Side-chain swaps in a minibinder against a flavoprotein domain-containing protein

The starting design is an 84-residue minibinder that rests its fourth and fifth helices against the target, a flavoprotein domain-containing protein.

Starting design: GRSYSLDDLAAMKTRADRRRLLDALQRGLSVSDLFSDREASEPGNALKVSMAATFFAAQERKRRRGRRLDEDEFDNFFDYMLGS

Target: MRRERGSWQQLWWDARMAPPVLYLLGSAAPPVLQAGTVVEEARRRGWDVCLGLTPTAADWLEDQLPQLEQTSGHPVRSRYKRPGRPDVWPPASVALVAPATFNTLNQWALGLTDKFVVGFAAEAIGKGIPLVTMPCVNAAYARHPQFPRSLATLRDAGVRVLYGEGGFVPNPPGRGRPDSYPWPLALEAASAALDTADGDGAAPHTAAADPAGARHARCVPGRTEHGRP

Folding the sequences together gives this model.
Amino acid sequence: MRRERGSWQQLWWDARMAPPVLYLLGSAAPPVLQAGTVVEEARRRGWDVCLGLTPTAADWLEDQLPQLEQTSGHPVRSRYKRPGRPDVWPPASVALVAPATFNTLNQWALGLTDKFVVGFAAEAIGKGIPLVTMPCVNAAYARHPQFPRSLATLRDAGVRVLYGEGGFVPNPPGRGRPDSYPWPLALEAASAALDTADGDGAAPHTAAADPAGARHARCVPGRTEHGRP
Amino acid sequence: GRSYSLDDLAAMKTRADRRRLLDALQRGLSVSDLFSDREASEPGNALKVSMAATFFAAQERKRRRGRRLDEDEFDNFFDYMLGS
Repeated sequence: MRRERGSWQQLWWDARMAPPVLYLLGSAAPPVLQAGTVVEEARRRGWDVCLGLTPTAADWLEDQLPQLEQTSGHPVRSRYKRPGRPDVWPPASVALVAPATFNTLNQWALGLTDKFVVGFAAEAIGKGIPLVTMPCVNAAYARHPQFPRSLATLRDAGVRVLYGEGGFVPNPPGRGRPDSYPWPLALEAASAALDTADGDGAAPHTAAADPAGARHARCVPGRTEHGRP
Repeated sequence: GRSYSLDDLAAMKTRADRRRLLDALQRGLSVSDLFSDREASEPGNALKVSMAATFFAAQERKRRRGRRLDEDEFDNFFDYMLGS
């Protein structure tokens, strides 16, 4: 193992550059069945990954939980810890809620915290932990009026919601094949959220919150694609 | 036992088709009856086979533990895998 000698400043930077921690929080939609591959890819991208699952998602992955724990290096969690127990996960640098079902998004937006994954995500808003989510909903749920309201609520709270162009899109009517869930886009957004929080959070945030934010009303006529009640 | 392939699953477009599979799994259809090693090895199938095998193994575990299989879980899985 080579180490650069004579550069103790580089040694200081290396010691301060412990891997960032990604909380990958998945609910029970089929893309969660790829969890092993996603954990491995996130680790390849430099994340220390902690995997959390809703109870149903954990049931689906039960036979894989030992391997998921070995690959991530952390216990997989699906429940709140008991009071008084020590934290088993390092503090999160970024939380990625994906896949997020219709139920998960609505519960999160409404502050309904009976499930650990949703409870953490809700509390993370108040703690200022960078949050990214990618929905996984069918076209019928996407037309329910609560869906766009929940997404708007989460966006207003500062969550990066990867829905539509550049994110998740429900299968179009008449197609017989599922789209690939865009896990690479979710992981890219998590990396971007980390960069904003670590070294440059004020400047990009200020630019996004600039009065030019009204120029993001690009969706005024395009809101008809989520159906009219 | 009855065997189901990826093509058979893709053909299950109605709630009645899905209910028939759910009932068969509740009665004891084994996951090993759903996919051949050849089908699992074909290019382009690996992800779908892996996801389906994992999901149906979970359903088999649920059945073996005496629990009723949940039609909503099936609908959610098939809606994603087949689209709308």

Binder Met51, Phe77 and Tyr80 cover a nonpolar patch around target Pro30 and Leu33, while binder Phe55 and Ala58 meet target Trp60. Binder Arg61 and Arg65 form salt bridges with an acidic edge beside that tryptophan. All structures and outcomes here are computed predictions, with no affinity measurements behind them. Each mutant carries swaps in the binder and is compared with the best design so far, the incumbent.

1. Q: What does Phe55 to Tyr do in helix 4? A: The modelled interface improves, and this mutant becomes the incumbent. Both rings lie against target Trp60, while binder Glu73 loses its contact with target Thr56. The added hydroxyl has no evident partner, so the contacts leave the gain unexplained.

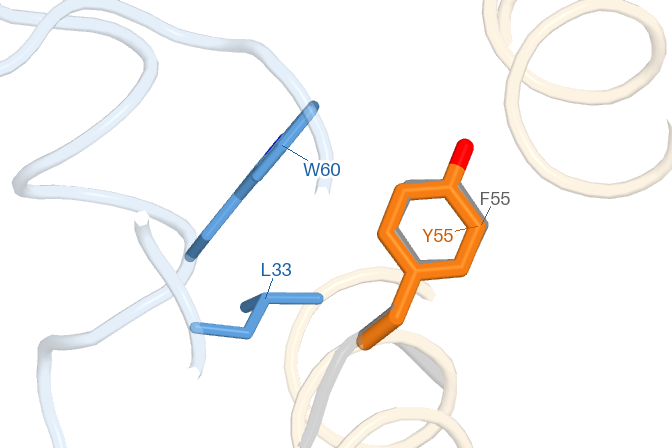
Phe55 to Tyr, with the old side chain gray, the new one orange, and target Leu33 and Trp60 blue. Throughout, dashed lines are the polar contacts of just the one model drawn; some don't hold up in repeat predictions, and the text doesn't count them.

2. Q: How does Ala57 to Tyr fare in the same helix? A: Predicted binding is about the same, and the incumbent stays. Alanine only grazes target Asp63, and the much larger tyrosine finds no lasting partner.

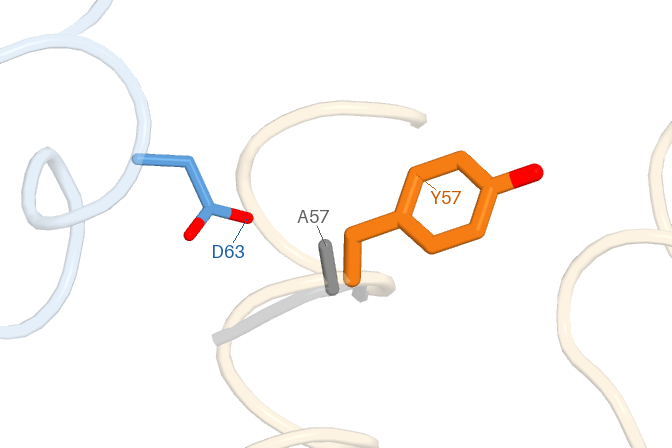
Ala57 to Tyr, shown with target Asp63.

3. Q: What follows from Arg61 to Met, also in helix 4? A: The modelled interface deteriorates sharply. Arginine forms salt bridges with target Glu62 and Asp63 and hydrogen bonds to the target backbone at Asp59 and Trp60. Uncharged methionine merely brushes Asp63. Losing that polar network probably outweighs a new backbone hydrogen bond between binder Ser84 and target Gly174.

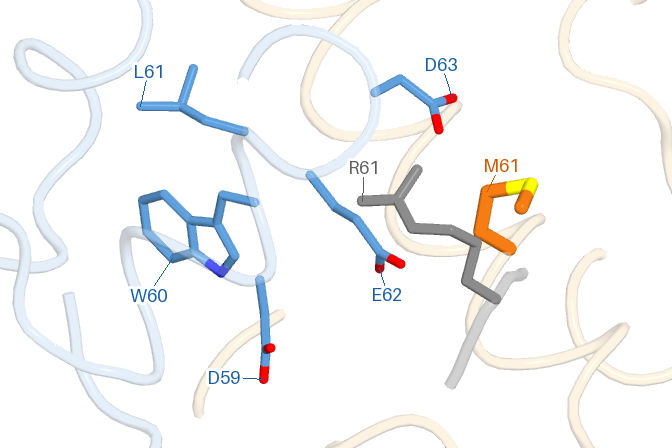
Arg61 to Met, with target residues Asp59 through Asp63.

4. Q: What about Met51 to Trp in helix 4? A: This mutant is predicted to bind worse. Tryptophan keeps methionine's contacts with target Leu33 and Gln34 but trades target Pro30 for Pro178. A flexible chain may follow this surface better than a broad, rigid ring.

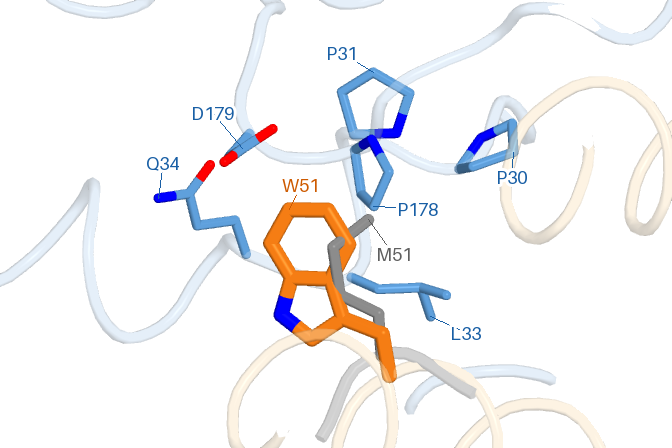
Met51 to Trp, with target residues including Pro30, Leu33, Gln34 and Pro178.

5. Q: What happens when Glu73 to Arg and Asp79 to Glu in helix 5 join Gly83 to Ala in the tail? A: The modelled interface deteriorates. Binder position 73 gives up its hydrogen bond and packing with target Trp60 for contact with target Thr56, and binder Tyr80 loses target Arg177. Binder Glu79 and Ala83 both gain backbone hydrogen bonds to target Gly176. The loss at Trp60 is a plausible cause, but the three swaps are not separated.

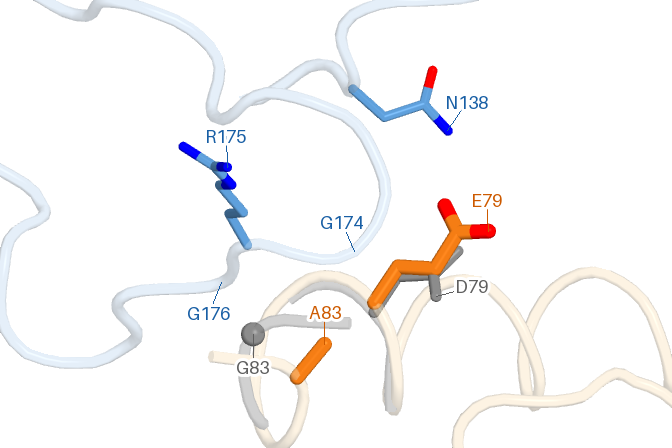
Asp79 to Glu and Gly83 to Ala, with target Asn138, Gly174, Arg175 and Gly176.

6. Q: What is the effect of Leu82 to Phe in helix 5? A: The mutant is predicted to bind better and takes over as incumbent. Leucine skims target Gly176, and phenylalanine holds no consistent target contact in this model, so the contacts do not explain the result.

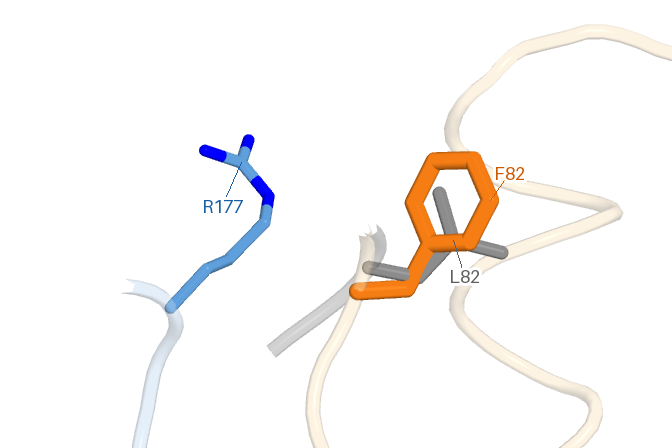
Leu82 to Phe, shown with target Arg177.

7. Q: How do Arg65 to Val in helix 4, Phe77 to Leu in helix 5 and terminal Ser84 to Tyr fare together? A: Predicted binding is far worse. Valine cannot keep the salt bridge to target Glu62, leucine retains target Pro30 but loses Leu33, and tyrosine only grazes a target loop. Binder Arg61 also loses its hydrogen bond to the backbone of target Trp60. Both charge pairing and nonpolar coverage shrink, and no single swap can be blamed.

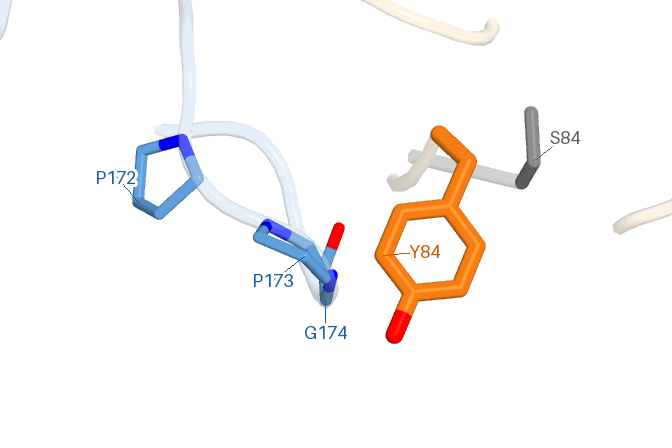
Ser84 to Tyr, with target Pro172, Pro173 and Gly174.

8. Q: What does Glu73 to Ile do alone? A: The modelled interface deteriorates. Glutamate rests against target Trp60 and hydrogen bonds to it, whereas isoleucine hardly reaches it. Neither an isoleucine nor an arginine side chain accepts hydrogen bonds, which suggests that an acceptor suits this position.

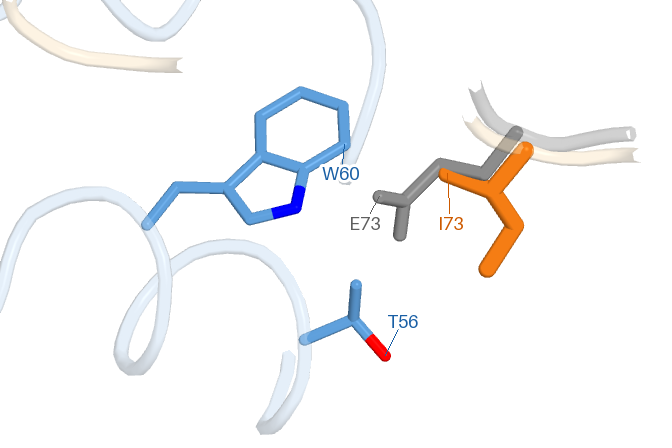
Glu73 to Ile, with target Thr56 and Trp60.

9. Q: What comes of Lys48 to Val in helix 4? A: The modelled interface holds level, so the incumbent keeps lysine. Valine replaces a glancing approach to the like-charged target Arg177 with nonpolar contact to target Pro178, a reasonable exchange that brings no clear gain alone.

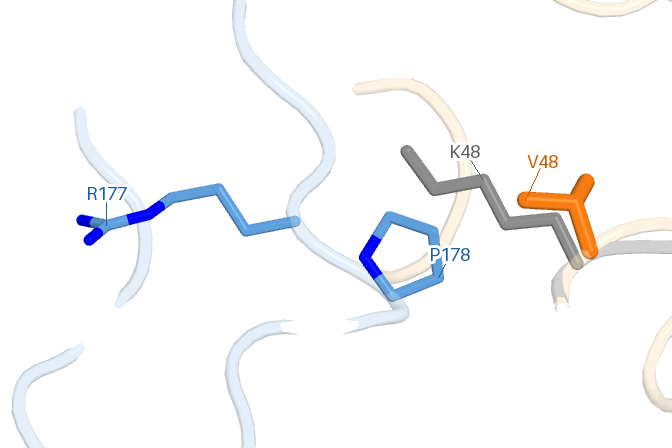
Lys48 to Val, with target Arg177 and Pro178.

10. Q: And Ser36 to Ala in a loop, with Asn45 to Gln and Lys48 to Met in helix 4? A: Predicted binding is essentially unchanged, and none is kept. Binder positions 36 and 45 engage the target neither before nor after. Methionine, like valine, reaches target Pro178 without evident benefit.

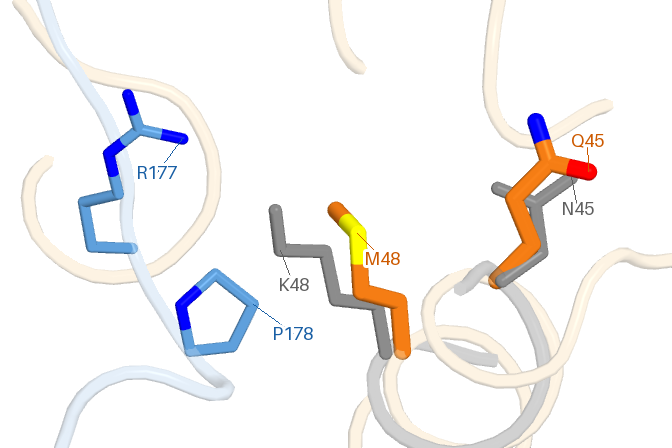
Lys48 to Met and Asn45 to Gln, with target Arg177 and Pro178.

11. Q: How does Leu47 to Glu turn out in helix 4? A: It is predicted to bind about as well as the incumbent, which stays. Glutamate keeps the contact with target Gln34 and adds hydrogen bonds to it and to target Ser180, while binder Lys48 bonds to the backbone of target Arg177. The cost of stripping water from these polar groups may cancel the new bonds.

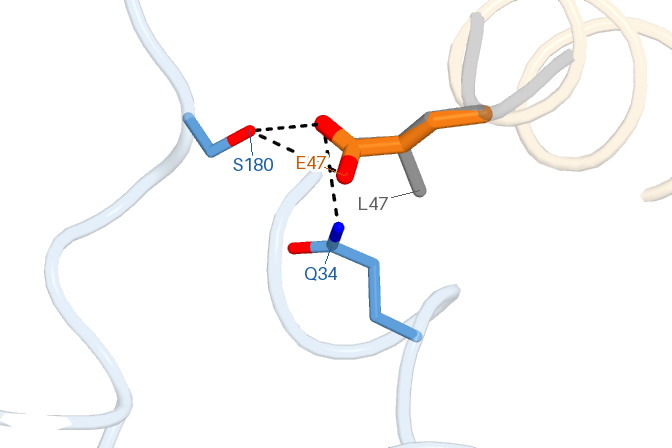
Leu47 to Glu, with target Gln34 and Ser180.

12. Q: What does Ala58 to Ser change in helix 4? A: The modelled interface is about as good as before, and alanine remains. Both small side chains fit against target Trp60, so there appears to be room for a hydroxyl.

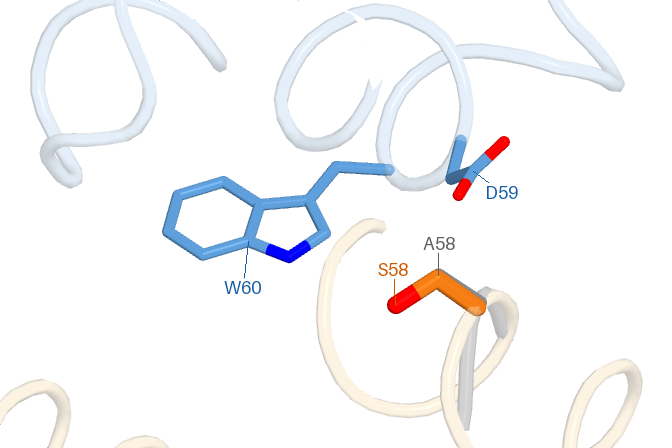
Ala58 to Ser, with target Asp59 and Trp60.

13. Q: What about Ala58 to Leu? A: This mutant is predicted to bind far worse. Leucine still meets target Trp60, so no lost partner explains the drop. Since alanine and serine are both tolerated, the likely problem is bulk in a tight space.

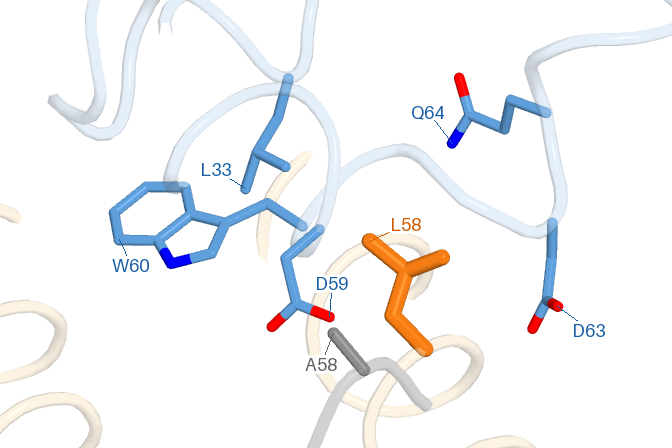
Ala58 to Leu, with target Leu33, Asp59, Trp60, Asp63 and Gln64.

14. Q: Where does Tyr55 to Val lead? A: The modelled interface deteriorates greatly. Valine still touches target Trp60, but binder Thr54 loses target Leu33, and binder Arg61 loses its bond to the Trp60 backbone. New contacts, including a salt bridge from binder Lys62 to target Asp59, do not compensate. An aromatic ring may seat helix 4 in a way that short, branched valine cannot.

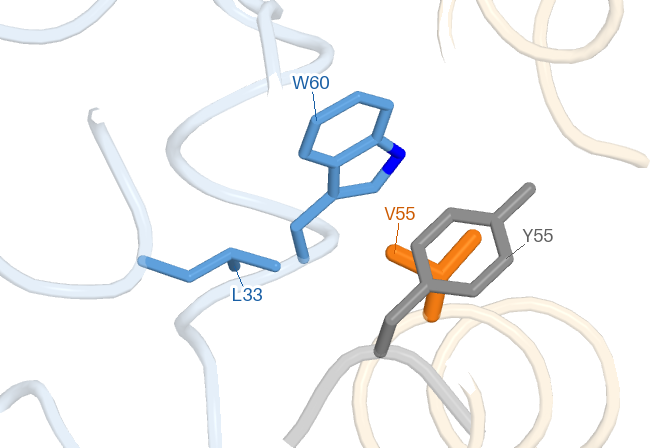
Tyr55 to Val, with target Leu33 and Trp60.

15. Q: What results from Met81 to Tyr in helix 5? A: Predicted binding is worse. Methionine lightly touches target Pro30 and Arg177, whereas tyrosine settles against target Pro178. Binder Lys48 gains contact with target Asp179, but binder Arg67 loses its salt bridge to target Asp59, so the larger ring may shift how the binder sits.

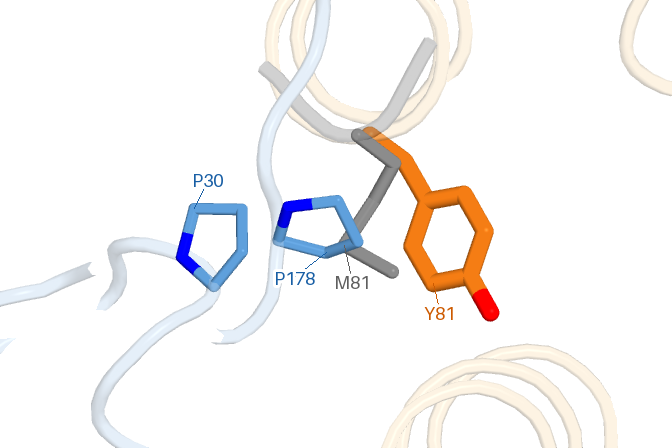
Met81 to Tyr, with target Pro30 and Pro178.

16. Q: What happens with Lys13 to Arg in a loop, plus Lys48 to Val and Ala53 to Arg in helix 4? A: The modelled interface improves, and all three swaps are kept. Binder Val48 again meets target Pro178, binder Arg13 just reaches target Gly174, and position 53 still has no stable target partner. Valine alone makes no clear difference, so one or both arginines, or the combination, presumably matter, though the contacts do not show how.

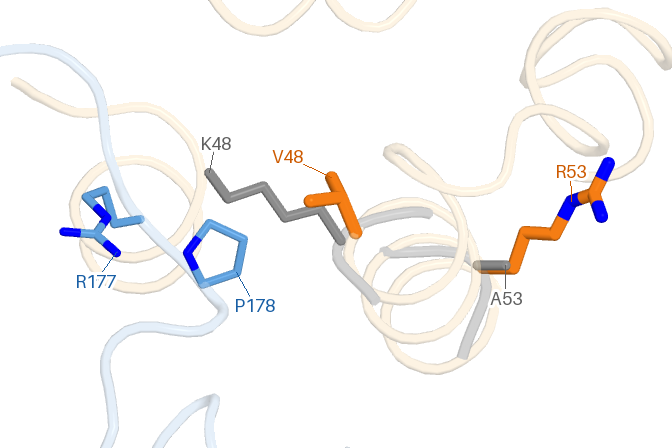
Lys48 to Val and Ala53 to Arg, with target Arg177 and Pro178.

This last mutant is the best overall and is predicted to bind far better than the start. It carries Lys13 to Arg, Lys48 to Val, Ala53 to Arg, Phe55 to Tyr and Leu82 to Phe.

Final design: GRSYSLDDLAAMRTRADRRRLLDALQRGLSVSDLFSDREASEPGNALVVSMARTYFAAQERKRRRGRRLDEDEFDNFFDYMFGS

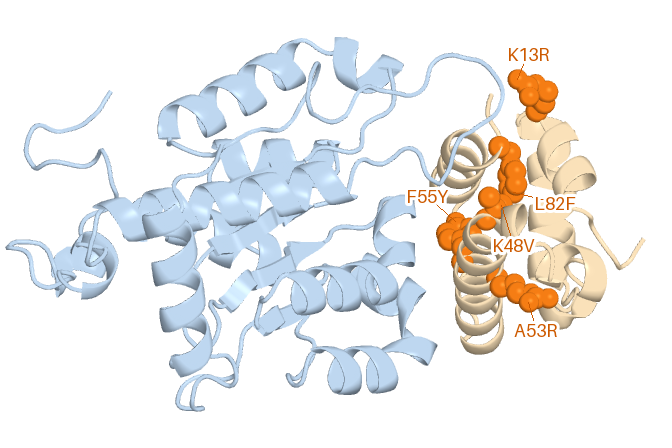
The final complex, with the target pale blue, the binder pale orange and side chains that differ from the start as orange spheres.

The predictions favor a binder that surrounds target Trp60 with an aromatic ring at position 55, preferably tyrosine, a small residue at 58 and glutamate at 73. Target Glu62 and Asp63 call for arginine at binder position 61, probably supported by Arg65. The patch around target Pro30 and Leu33 suits the binder's flexible Met51 and aromatic Phe77 and Tyr80, although Arg65 and Phe77 are tested only in combination and Tyr80 is never swapped.

Binder Phe82 is also favored, and its backbone hydrogen bonds to target Gly176 in the final model. Binder Arg13, Val48 and Arg53 help as a set, while positions 47 and 57 tolerate the swaps tried. The changes to avoid are extra bulk at binder positions 51, 58 and 81, removal of the ring at 55, and nonpolar replacements at 61 and 73.